The binder in this study, an antibody Fv, covered a patch made of a helix, the strands beside it and their neighbouring loops. The helix presented a mix of charged, polar and hydrophobic side chains, the strands offered mostly hydrophobic ones, and the loops added an arginine and a cysteine. The target was a putative Se/S carrier protein-like domain-containing protein from Bacillota, and the sequence used may be just one domain of it.

Target sequence: MTTCAVFRSRSQALSFASRLSASGVRVSVVPAPKEAGIGCGLCVKFSSRDYSKARTILSMYGYDSFRGFFG

Starting binder: VH: EVQLQQSGAELVRPGALVKLSCKASGFTRTGSISHWVKQRPEQGLELIGWINTGFGVTIYDPKFQDKASITADTSSNTAYLQLSSLTSEDTAVYYCARDDGDSLLYWGQGTTLTVSS VL: DIKMTQSPSSMSASLGESVTITCKASRDIDYDLSWYQQKPWKSPKTLIYYTDNLKDGVPSRFSGSGSGQDYSLTISSLESDDTATYYCLQDDTAYDTFGSGTKLELK

The predicted pose of the binder on its target:
């Protein structure tokens, strides 16, 4: 199963992807799903097994364009 | 020094397929984004899409979703734009532009594509 | 999706004057706006990135400002070489969006 972390900001999405990848998580970046309702956002996809690592990174850094997890 | 060298002009027939290239040097970061930009004669600039190979992401403007395919070869530091089902509306200059993760774009010299009916 | 409204579409000005070109985004783009100069038959040239950072080699008579939805390019002490089309670009979101351009002619 995969989880999608959604960001409005392109630079924040790529920064989050970089940090999550550096922690050993395989990531990909795709357009945000329509159900997120933010239009032209990005989503960082990762395995749901790594949800706790993703939450940790979100809590350590200021990602004010983060809009939630989907999937 | 940052440089972007684009492939030469193309003259093609309608319905054809073309692949344009943009060879980069001087870019070092995984956050680097390569853009492809279209400019029809006497018209403005419009984004086709962009690629970042560090995270395996390619993003297209919706109006080009079914027209363009953007790829890259990291070993040769080259980005590609493939355009399919060409029509006269595809006659334009195509620019590549690339940053090094900092939104400071450097521009290629442009490639002129002419689709002759 | 972000709409960028650039104005004016064209203008004429005299040597030595100051001009201001504006771009308005349909939503807050958090300083993610850049300015480009394009002369006929040439590729665009970066002037300013991230609202107010002047690219090395660009004359200091070019300056940028703005926040939120509203951004401006100011060109002071106009020279004949400034005859060009100017574009803004937002890159806050997944798709970059260009303004429609401003043609500047010097007399």
């Amino acid at each position: 199963m995969t989880t999608c972390a959604v960001f409005r900001s392109r630079s924040q999405a790529l920064s989050f992807a970089s940090r999550l990848s550096a922690s050993g998580v395989r990531v990909s970046v795709v357009p945000a799903p329509k159900e997120a309702g933010i239009g032209c956002g990005l989503c960082v996809k990762f395995s749901s097994r790594d949800y706790s690592k993703a939450r940790t990174i979100l809590s350590m850094y200021g990602y004010d364009s983060f809009r939630g997890f989907f999937g | 020094e940052v440089q972007l060298q684009q492939s030469g002009a193309e003259l093609v027939r309608p319905g054809a397929l073309v692949k344009l290239s943009c060879k980069a040097s001087g870019f070092t970061r995984t956050g680097s984004i390569s853009h492809w930009v279209k400019q029809r004669p006497e018209q403005g600039l419009e984004l086709i899409g962009w690629i970042n190979t560090g995270f395996g992401v390619t993003i297209y403007d919706p109006k080009f979703q079914d027209k363009a395919s953007i790829t890259a070869d990291t070993s040769s530091n080259t980005a590609y734009l493939q355009l399919s089902s060409l029509t006269s509306e595809d006659t334009a200059v195509y620019y590549c532009a690339r940053d090094d993760g900092d939104s400071l774009l450097y521009w290629g010299q442009g490639t002129t594509l002419t689709v002759s009916s | 999706d972000i709409k960028m409204t650039q104005s004016p579409s064209s203008m004429s000005a005299s040597l030595g004057e100051s001009v201001t070109i504006t771009c308005k985004a349909s939503r807050d783009i958090d300083y993610d706006l850049s300015w480009y100069q394009q002369k006929p038959w040439k590729s665009p040239k970066t002037l300013i990135y991230y609202t107010d950072n002047l690219k090395d080699g660009v004359p200091s008579r070019f300056s940028g400002s703005g926040s939120g939805q509203d951004y401006s390019l100011t060109i002071s002490s106009l020279e004949s070489d400034d005859t060009a089309t100017y574009y803004c670009l937002q890159d806050d979101t997944a798709y970059d969006t260009f303004g429609s351009g401003t043609k500047l002619e010097l007399k």

Nothing here was measured in a lab, so every structure and every effect on binding is a computational prediction. Residues are numbered sequentially along each chain, without an antibody numbering scheme. Binder residues belong to VH or VL.

At the start, VH supplied the hydrophobic contacts along the helix and strands, mostly through CDR-H2. VL met the loops and the beginning of the helix, with CDR-L3 forming salt bridges to the target's Arg8 and Arg10 and backbone hydrogen bonds to its Arg10 and Cys40. Each variant was built on the best design so far, the incumbent, and compared with it.

The first mutation was VH Asn52Phe, in CDR-H2, where the asparagine made no steady contact with the target. This variant was predicted to engage the target more strongly than the starting design did, and it became the incumbent. The new ring packed on target Leu14. VH Trp50 also reached Leu14 and VH Ile59 picked up target Val30, while VL Tyr95 lost its packing on target Cys40. The benefit probably came from covering an exposed leucine on the helix with hydrophobic side chains.

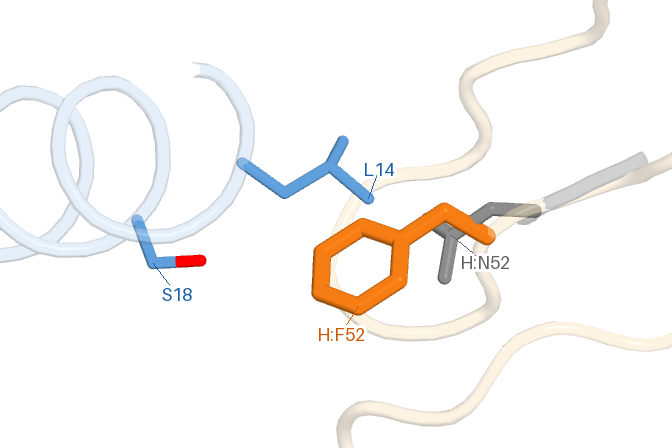
VH Asn52Phe near target Leu14 and Ser18, with the old side chain in gray, the new one in orange and the target's residues in blue. Only one of the repeated predictions is pictured each time, with dashes for its possible hydrogen bonds; some don't hold up in repeat predictions, and the text doesn't count them.

VL Ala94Leu changed a CDR-L3 alanine that packed on target Leu42 and shared a backbone hydrogen bond with target Cys40. Introduced into the incumbent, it produced a predicted loss in binding and was dropped. The variant could not be placed reliably on the target, so its contacts are unknown. One possibility is that leucine was too large for a spot where the two backbones came so close.

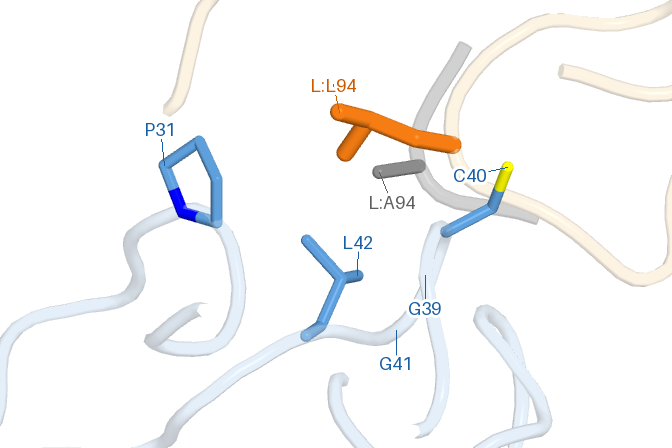
VL Ala94Leu beside target Pro31, Cys40 and Leu42.

Three adjacent CDR-L3 residues changed together in VL Asp92Phe + Thr93Ser + Ala94Asp. In the incumbent, the backbone of Asp92 bonded to that of target Arg10, Thr93 rested on target Cys40, and Ala94 held Cys40 and Leu42 as before. With these mutations, computed binding went down sharply, and the incumbent stayed. Again there was no trustworthy model of the complex. A carboxylate next to the target's Leu42 may have been costly, but the loss could not be assigned to any one mutation.

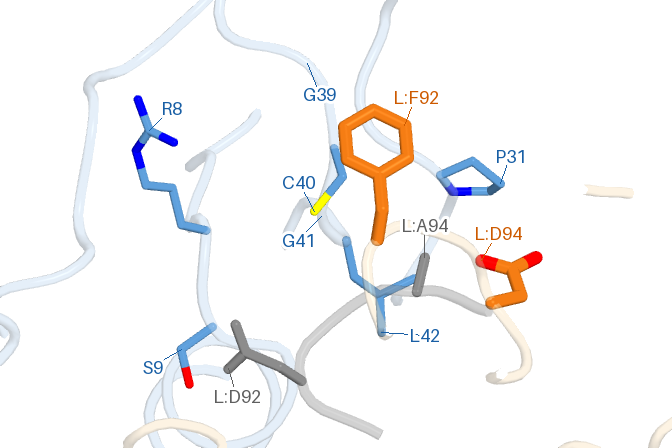
VL Ala94Asp and Asp92Phe, with target Arg8, Ser9, Cys40 and Leu42.

VL Asp92Tyr came next, replacing only the aspartate whose backbone bonded to target Arg10. In the model, this variant engaged the target more strongly than the incumbent did, and it was carried forward. Tyrosine kept the backbone bond and added packing on target Arg8 and Ser9, although VL Asp28 lost a hydrogen bond to Arg8. An acid can seem the obvious partner for a site rich in arginine, but arginine also has a long stem and a flat head for a ring to lie against. That sort of packing likely paid off here.

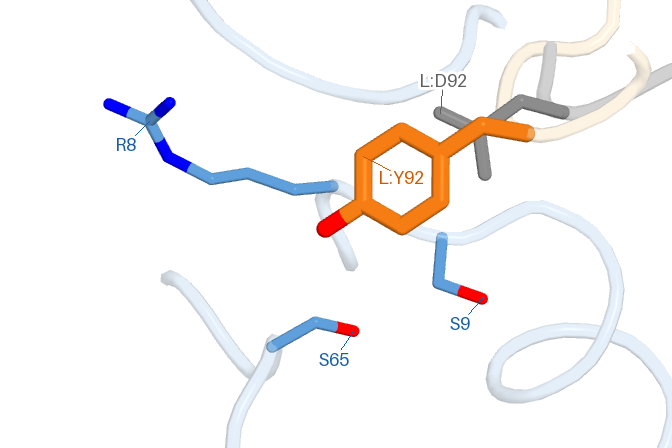
VL Asp92Tyr with target Arg8, Ser9 and Ser65.

In CDR-H2, VH Phe55Trp enlarged a ring that touched target Ala17, Ser18 and Ser21 on the helix, along with Val27 and Val29. The mutation produced a large loss in predicted binding and was discarded. The way this variant sat on the target was uncertain, though it is plausible that the bulkier indole did not fit between helix and strand.

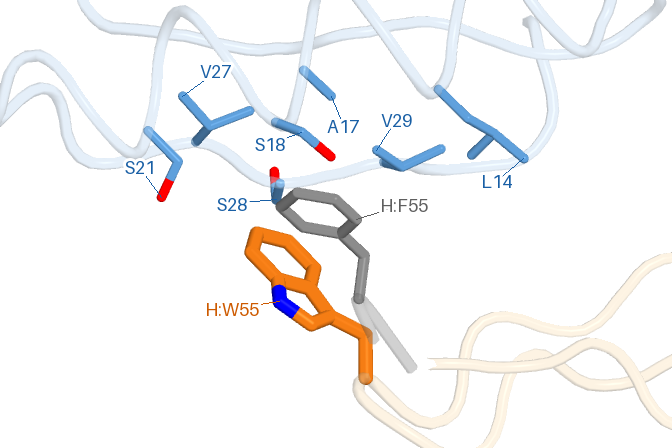
VH Phe55Trp, laid onto the earlier design's pose, among target Ala17, Ser18, Ser21, Val27 and Val29.

VL Thr93Ser removed a single methyl group from the CDR-L3 residue that rested on target Cys40. With this mutation alone, modelled binding went up, and the variant took over as incumbent. Serine still packed on Cys40, and Ile2 in the VL framework now did so too. The smaller side chain may have let the cysteine settle closer to VL. Thr93Ser had also been part of the earlier triple mutant, a reminder that a combination says little about its individual members.

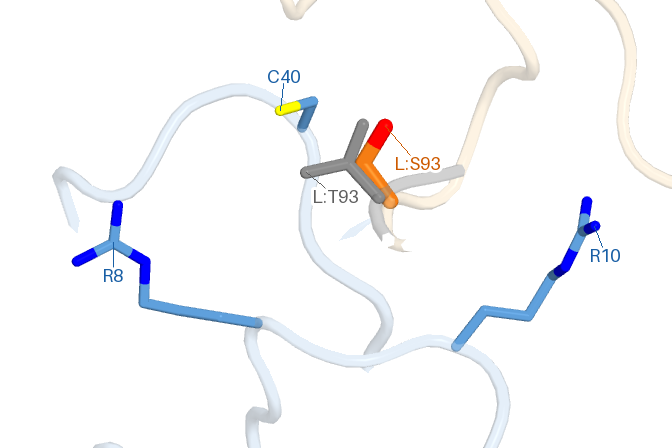
VL Thr93Ser with target Arg8, Arg10 and Cys40.

VH Val57Thr put a hydroxyl in place of one methyl on a CDR-H2 valine that packed on target Val29. The variant was expected to engage the target about as strongly as the incumbent did, so valine stayed. Threonine made the same contact. The two side chains are nearly identical in shape, which suggests that this position could tolerate some polarity as long as the shape was kept.

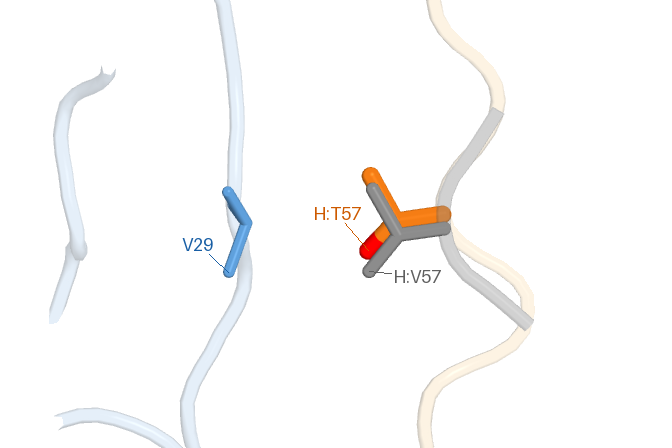
VH Val57Thr next to target Val29.

VH Phe55Trp was then tried on the incumbent that now carried VL Ser93, where the phenylalanine touched target Ala17, Ser18 and Val27. It produced a loss in computed binding and was left behind. This time the complex could be modelled, with tryptophan on Ala17 and Ser18 and touching Val29 in place of Val27. The larger ring could evidently reach the surface, but both attempts suggested that extra bulk made for a poorer fit.

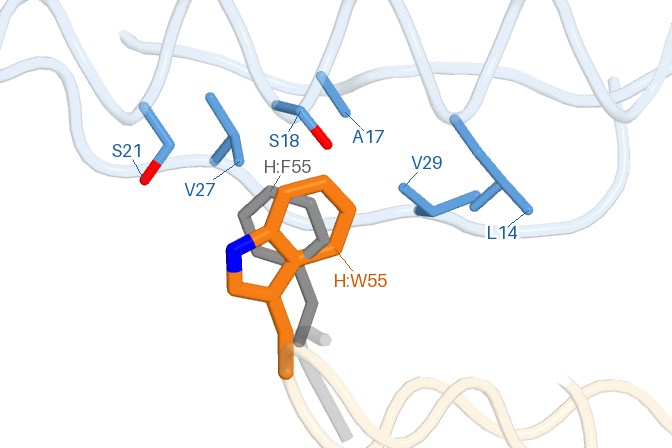
VH Phe55Trp with target Ala17, Ser18, Val27 and Val29.

Both chains changed in VH Val57Leu + VL Tyr92Phe + VL Ala94Asn. Val57 had packed on target Val29, Tyr92 had engaged target Arg8, Ser9 and Arg10, and Ala94 had held target Cys40 and Leu42. Predicted binding fell steeply, and none of the three was kept. Leu57 and Phe92 preserved their predecessors' contacts. Asn94 touched target Cys40, Gly41 and Leu42 and hydrogen-bonded to the Gly41 backbone, but the backbone bond to Cys40 was gone. VH Trp50 and Ile59 both came off Leu42, and Ile59 also left Val30. These changes made position 94 the leading suspect, although the variant did not isolate it.

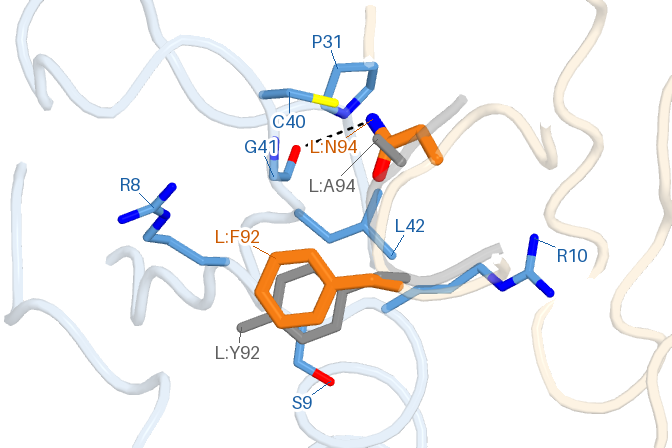
VL Ala94Asn and Tyr92Phe, with target Arg8, Ser9, Cys40, Gly41 and Leu42.

VL Tyr92Ser took away the ring that lay on target Arg8 and Ser9, at the residue whose backbone bonded to Arg10. This variant was predicted to engage the target less strongly than the incumbent did, and tyrosine was retained. The backbone bond survived, but the packing on Arg8 and Ser9 vanished, and VH Trp50 and Ile59 lost target Leu42. Aspartate, serine and tyrosine all made that backbone bond, so the advantage of tyrosine most likely lay in its ring.

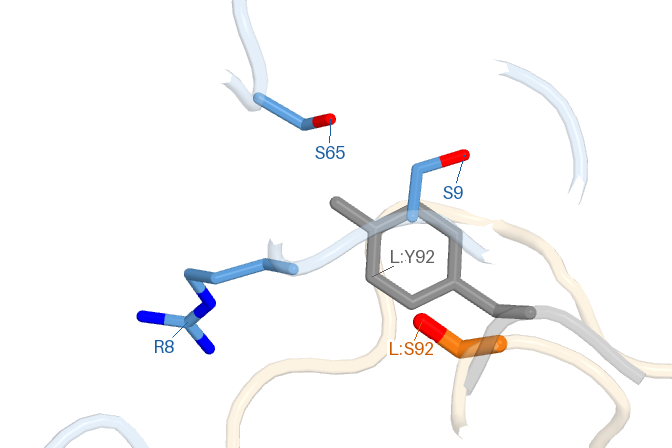
VL Tyr92Ser with target Arg8, Ser9 and Ser65.

VL Ala94Met placed a long, flexible side chain where alanine bonded to the backbone of target Cys40 and packed on Leu42. Introduced into the incumbent, it produced a large predicted loss in binding and was rejected. Methionine touched target Pro31, Cys40 and Leu42, but the backbone hydrogen bond disappeared, as did the contact between VL Ile2 and Cys40. Reaching more of the target apparently did not make up for disturbing the close fit of the two loops.

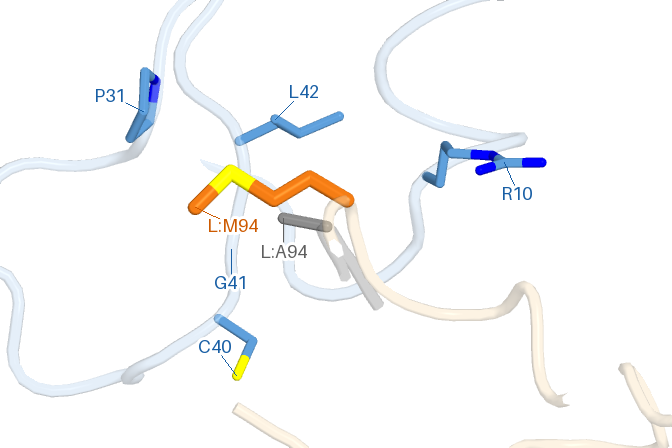
VL Ala94Met among target Pro31, Cys40, Gly41 and Leu42.

One position along, VL Tyr95His replaced a tyrosine that only grazed target Pro31 and Cys40. Modelled binding went down, and the incumbent held. Histidine made no steady contact with the target, and VH Ile59 lost target Val30. Such light contacts hardly explain the result, though the tyrosine may have helped support the neighbouring binder loops.

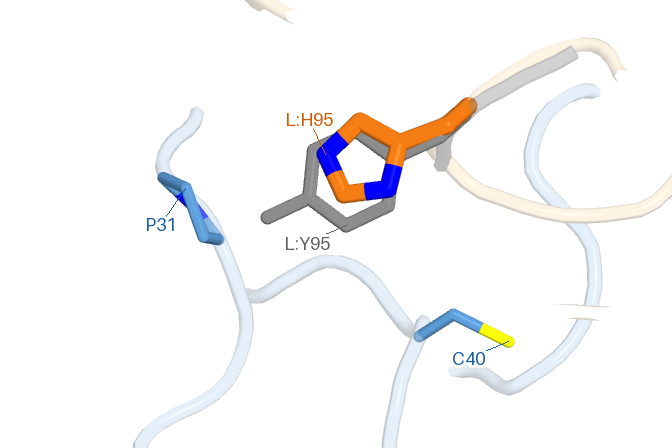
VL Tyr95His near target Pro31 and Cys40.

VL Ala94Val added two methyl groups to the alanine facing target Cys40 and Leu42. The variant was computed to engage the target less strongly than the incumbent did, so alanine remained. Valine kept the backbone bond and packed on both residues, but VH Ile59 lost its contact with Leu42. Losing the hydrogen bond therefore could not be the whole story at this position. Crowding is a better fit to the results for valine, leucine and methionine together.

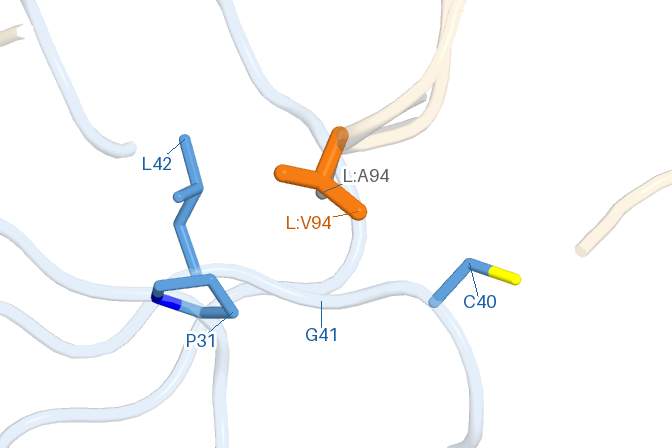
VL Ala94Val beside target Pro31, Cys40 and Leu42.

VH Phe55Leu swapped the ring on target Ala17, Ser18 and Val27 for a smaller aliphatic side chain. It produced a gain in predicted binding, and the variant became the incumbent. Leucine packed only on Ala17, so added contact could not account for the gain. With leucine ahead of phenylalanine and tryptophan behind it, a reasonable inference is that a compact hydrophobic residue sat more comfortably against the helix.

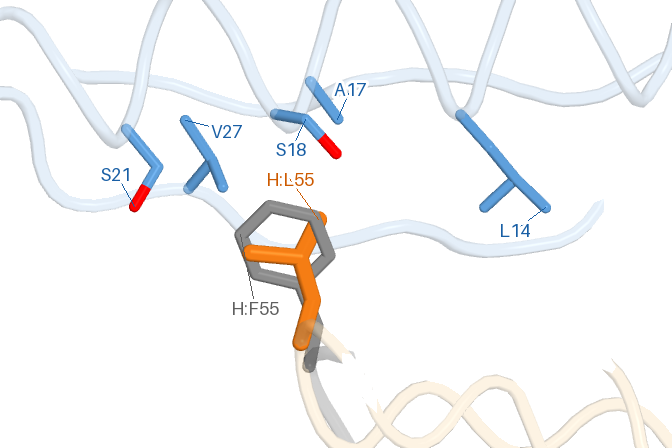
VH Phe55Leu with target Ala17, Ser18 and Val27.

In VH Gly54Lys + VL Asp32Glu + VL Asp91Ser, two of the original residues, Gly54 in CDR-H2 and Asp32 in CDR-L1, had no steady contact with the target. Asp91 in CDR-L3 formed a salt bridge with target Arg10. Predicted binding went up, and all three mutations were adopted. Lys54 just brushed target Ser18, while the longer acid, Glu32, reached target Ser11 with a hydrogen bond. Ser91 gave up the salt bridge and made a backbone hydrogen bond to Arg10, which remained paired with VL Asp96. One acidic partner may have been enough for that arginine, but no mutation could be credited separately.

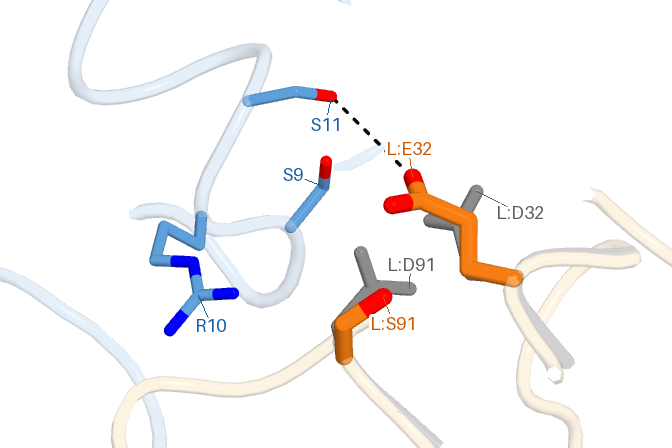
VL Asp91Ser and Asp32Glu, with target Ser9, Arg10 and Ser11.

That variant was the best design overall. It carried VH Asn52Phe + Gly54Lys + Phe55Leu and VL Asp32Glu + Asp91Ser + Asp92Tyr + Thr93Ser. It was predicted to bind far better than the starting design, and its interface was modelled with confidence.

Final binder: VH: EVQLQQSGAELVRPGALVKLSCKASGFTRTGSISHWVKQRPEQGLELIGWIFTKLGVTIYDPKFQDKASITADTSSNTAYLQLSSLTSEDTAVYYCARDDGDSLLYWGQGTTLTVSS VL: DIKMTQSPSSMSASLGESVTITCKASRDIDYELSWYQQKPWKSPKTLIYYTDNLKDGVPSRFSGSGSGQDYSLTISSLESDDTATYYCLQSYSAYDTFGSGTKLELK

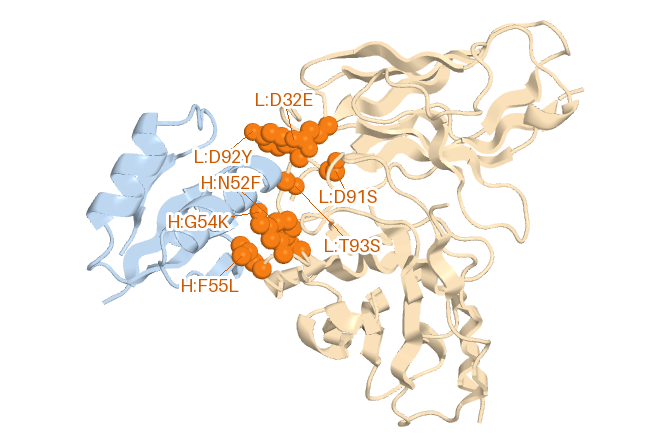
The final complex, with the target in pale blue, the binder in pale orange and the side chains that differ from the start as orange spheres.

On the VH side, the predictions favored hydrophobic cover of the right size. Ile33, Trp50 and an aromatic Phe52 gathered on target Leu14, a compact leucine at 55 met target Ala17, and Ile59 lay across target Val30, Pro31 and Leu42. Valine and threonine served about equally at 57, opposite target Val29.

On the VL side, they favored backbone hydrogen bonds from 92 to target Arg10 and from 94 to target Cys40, with tyrosine at 92 to cover target Arg8 and Ser9, a small serine at 93, alanine at 94 and tyrosine at 95. Asp96 supplied the salt bridge to Arg10, while Glu32 and Ser91 were supported only as part of a set with VH Lys54. The predictions argued against tryptophan at VH 55, serine or aspartate at VL 92, histidine at VL 95 and, most consistently, any of the larger side chains tried at VL 94.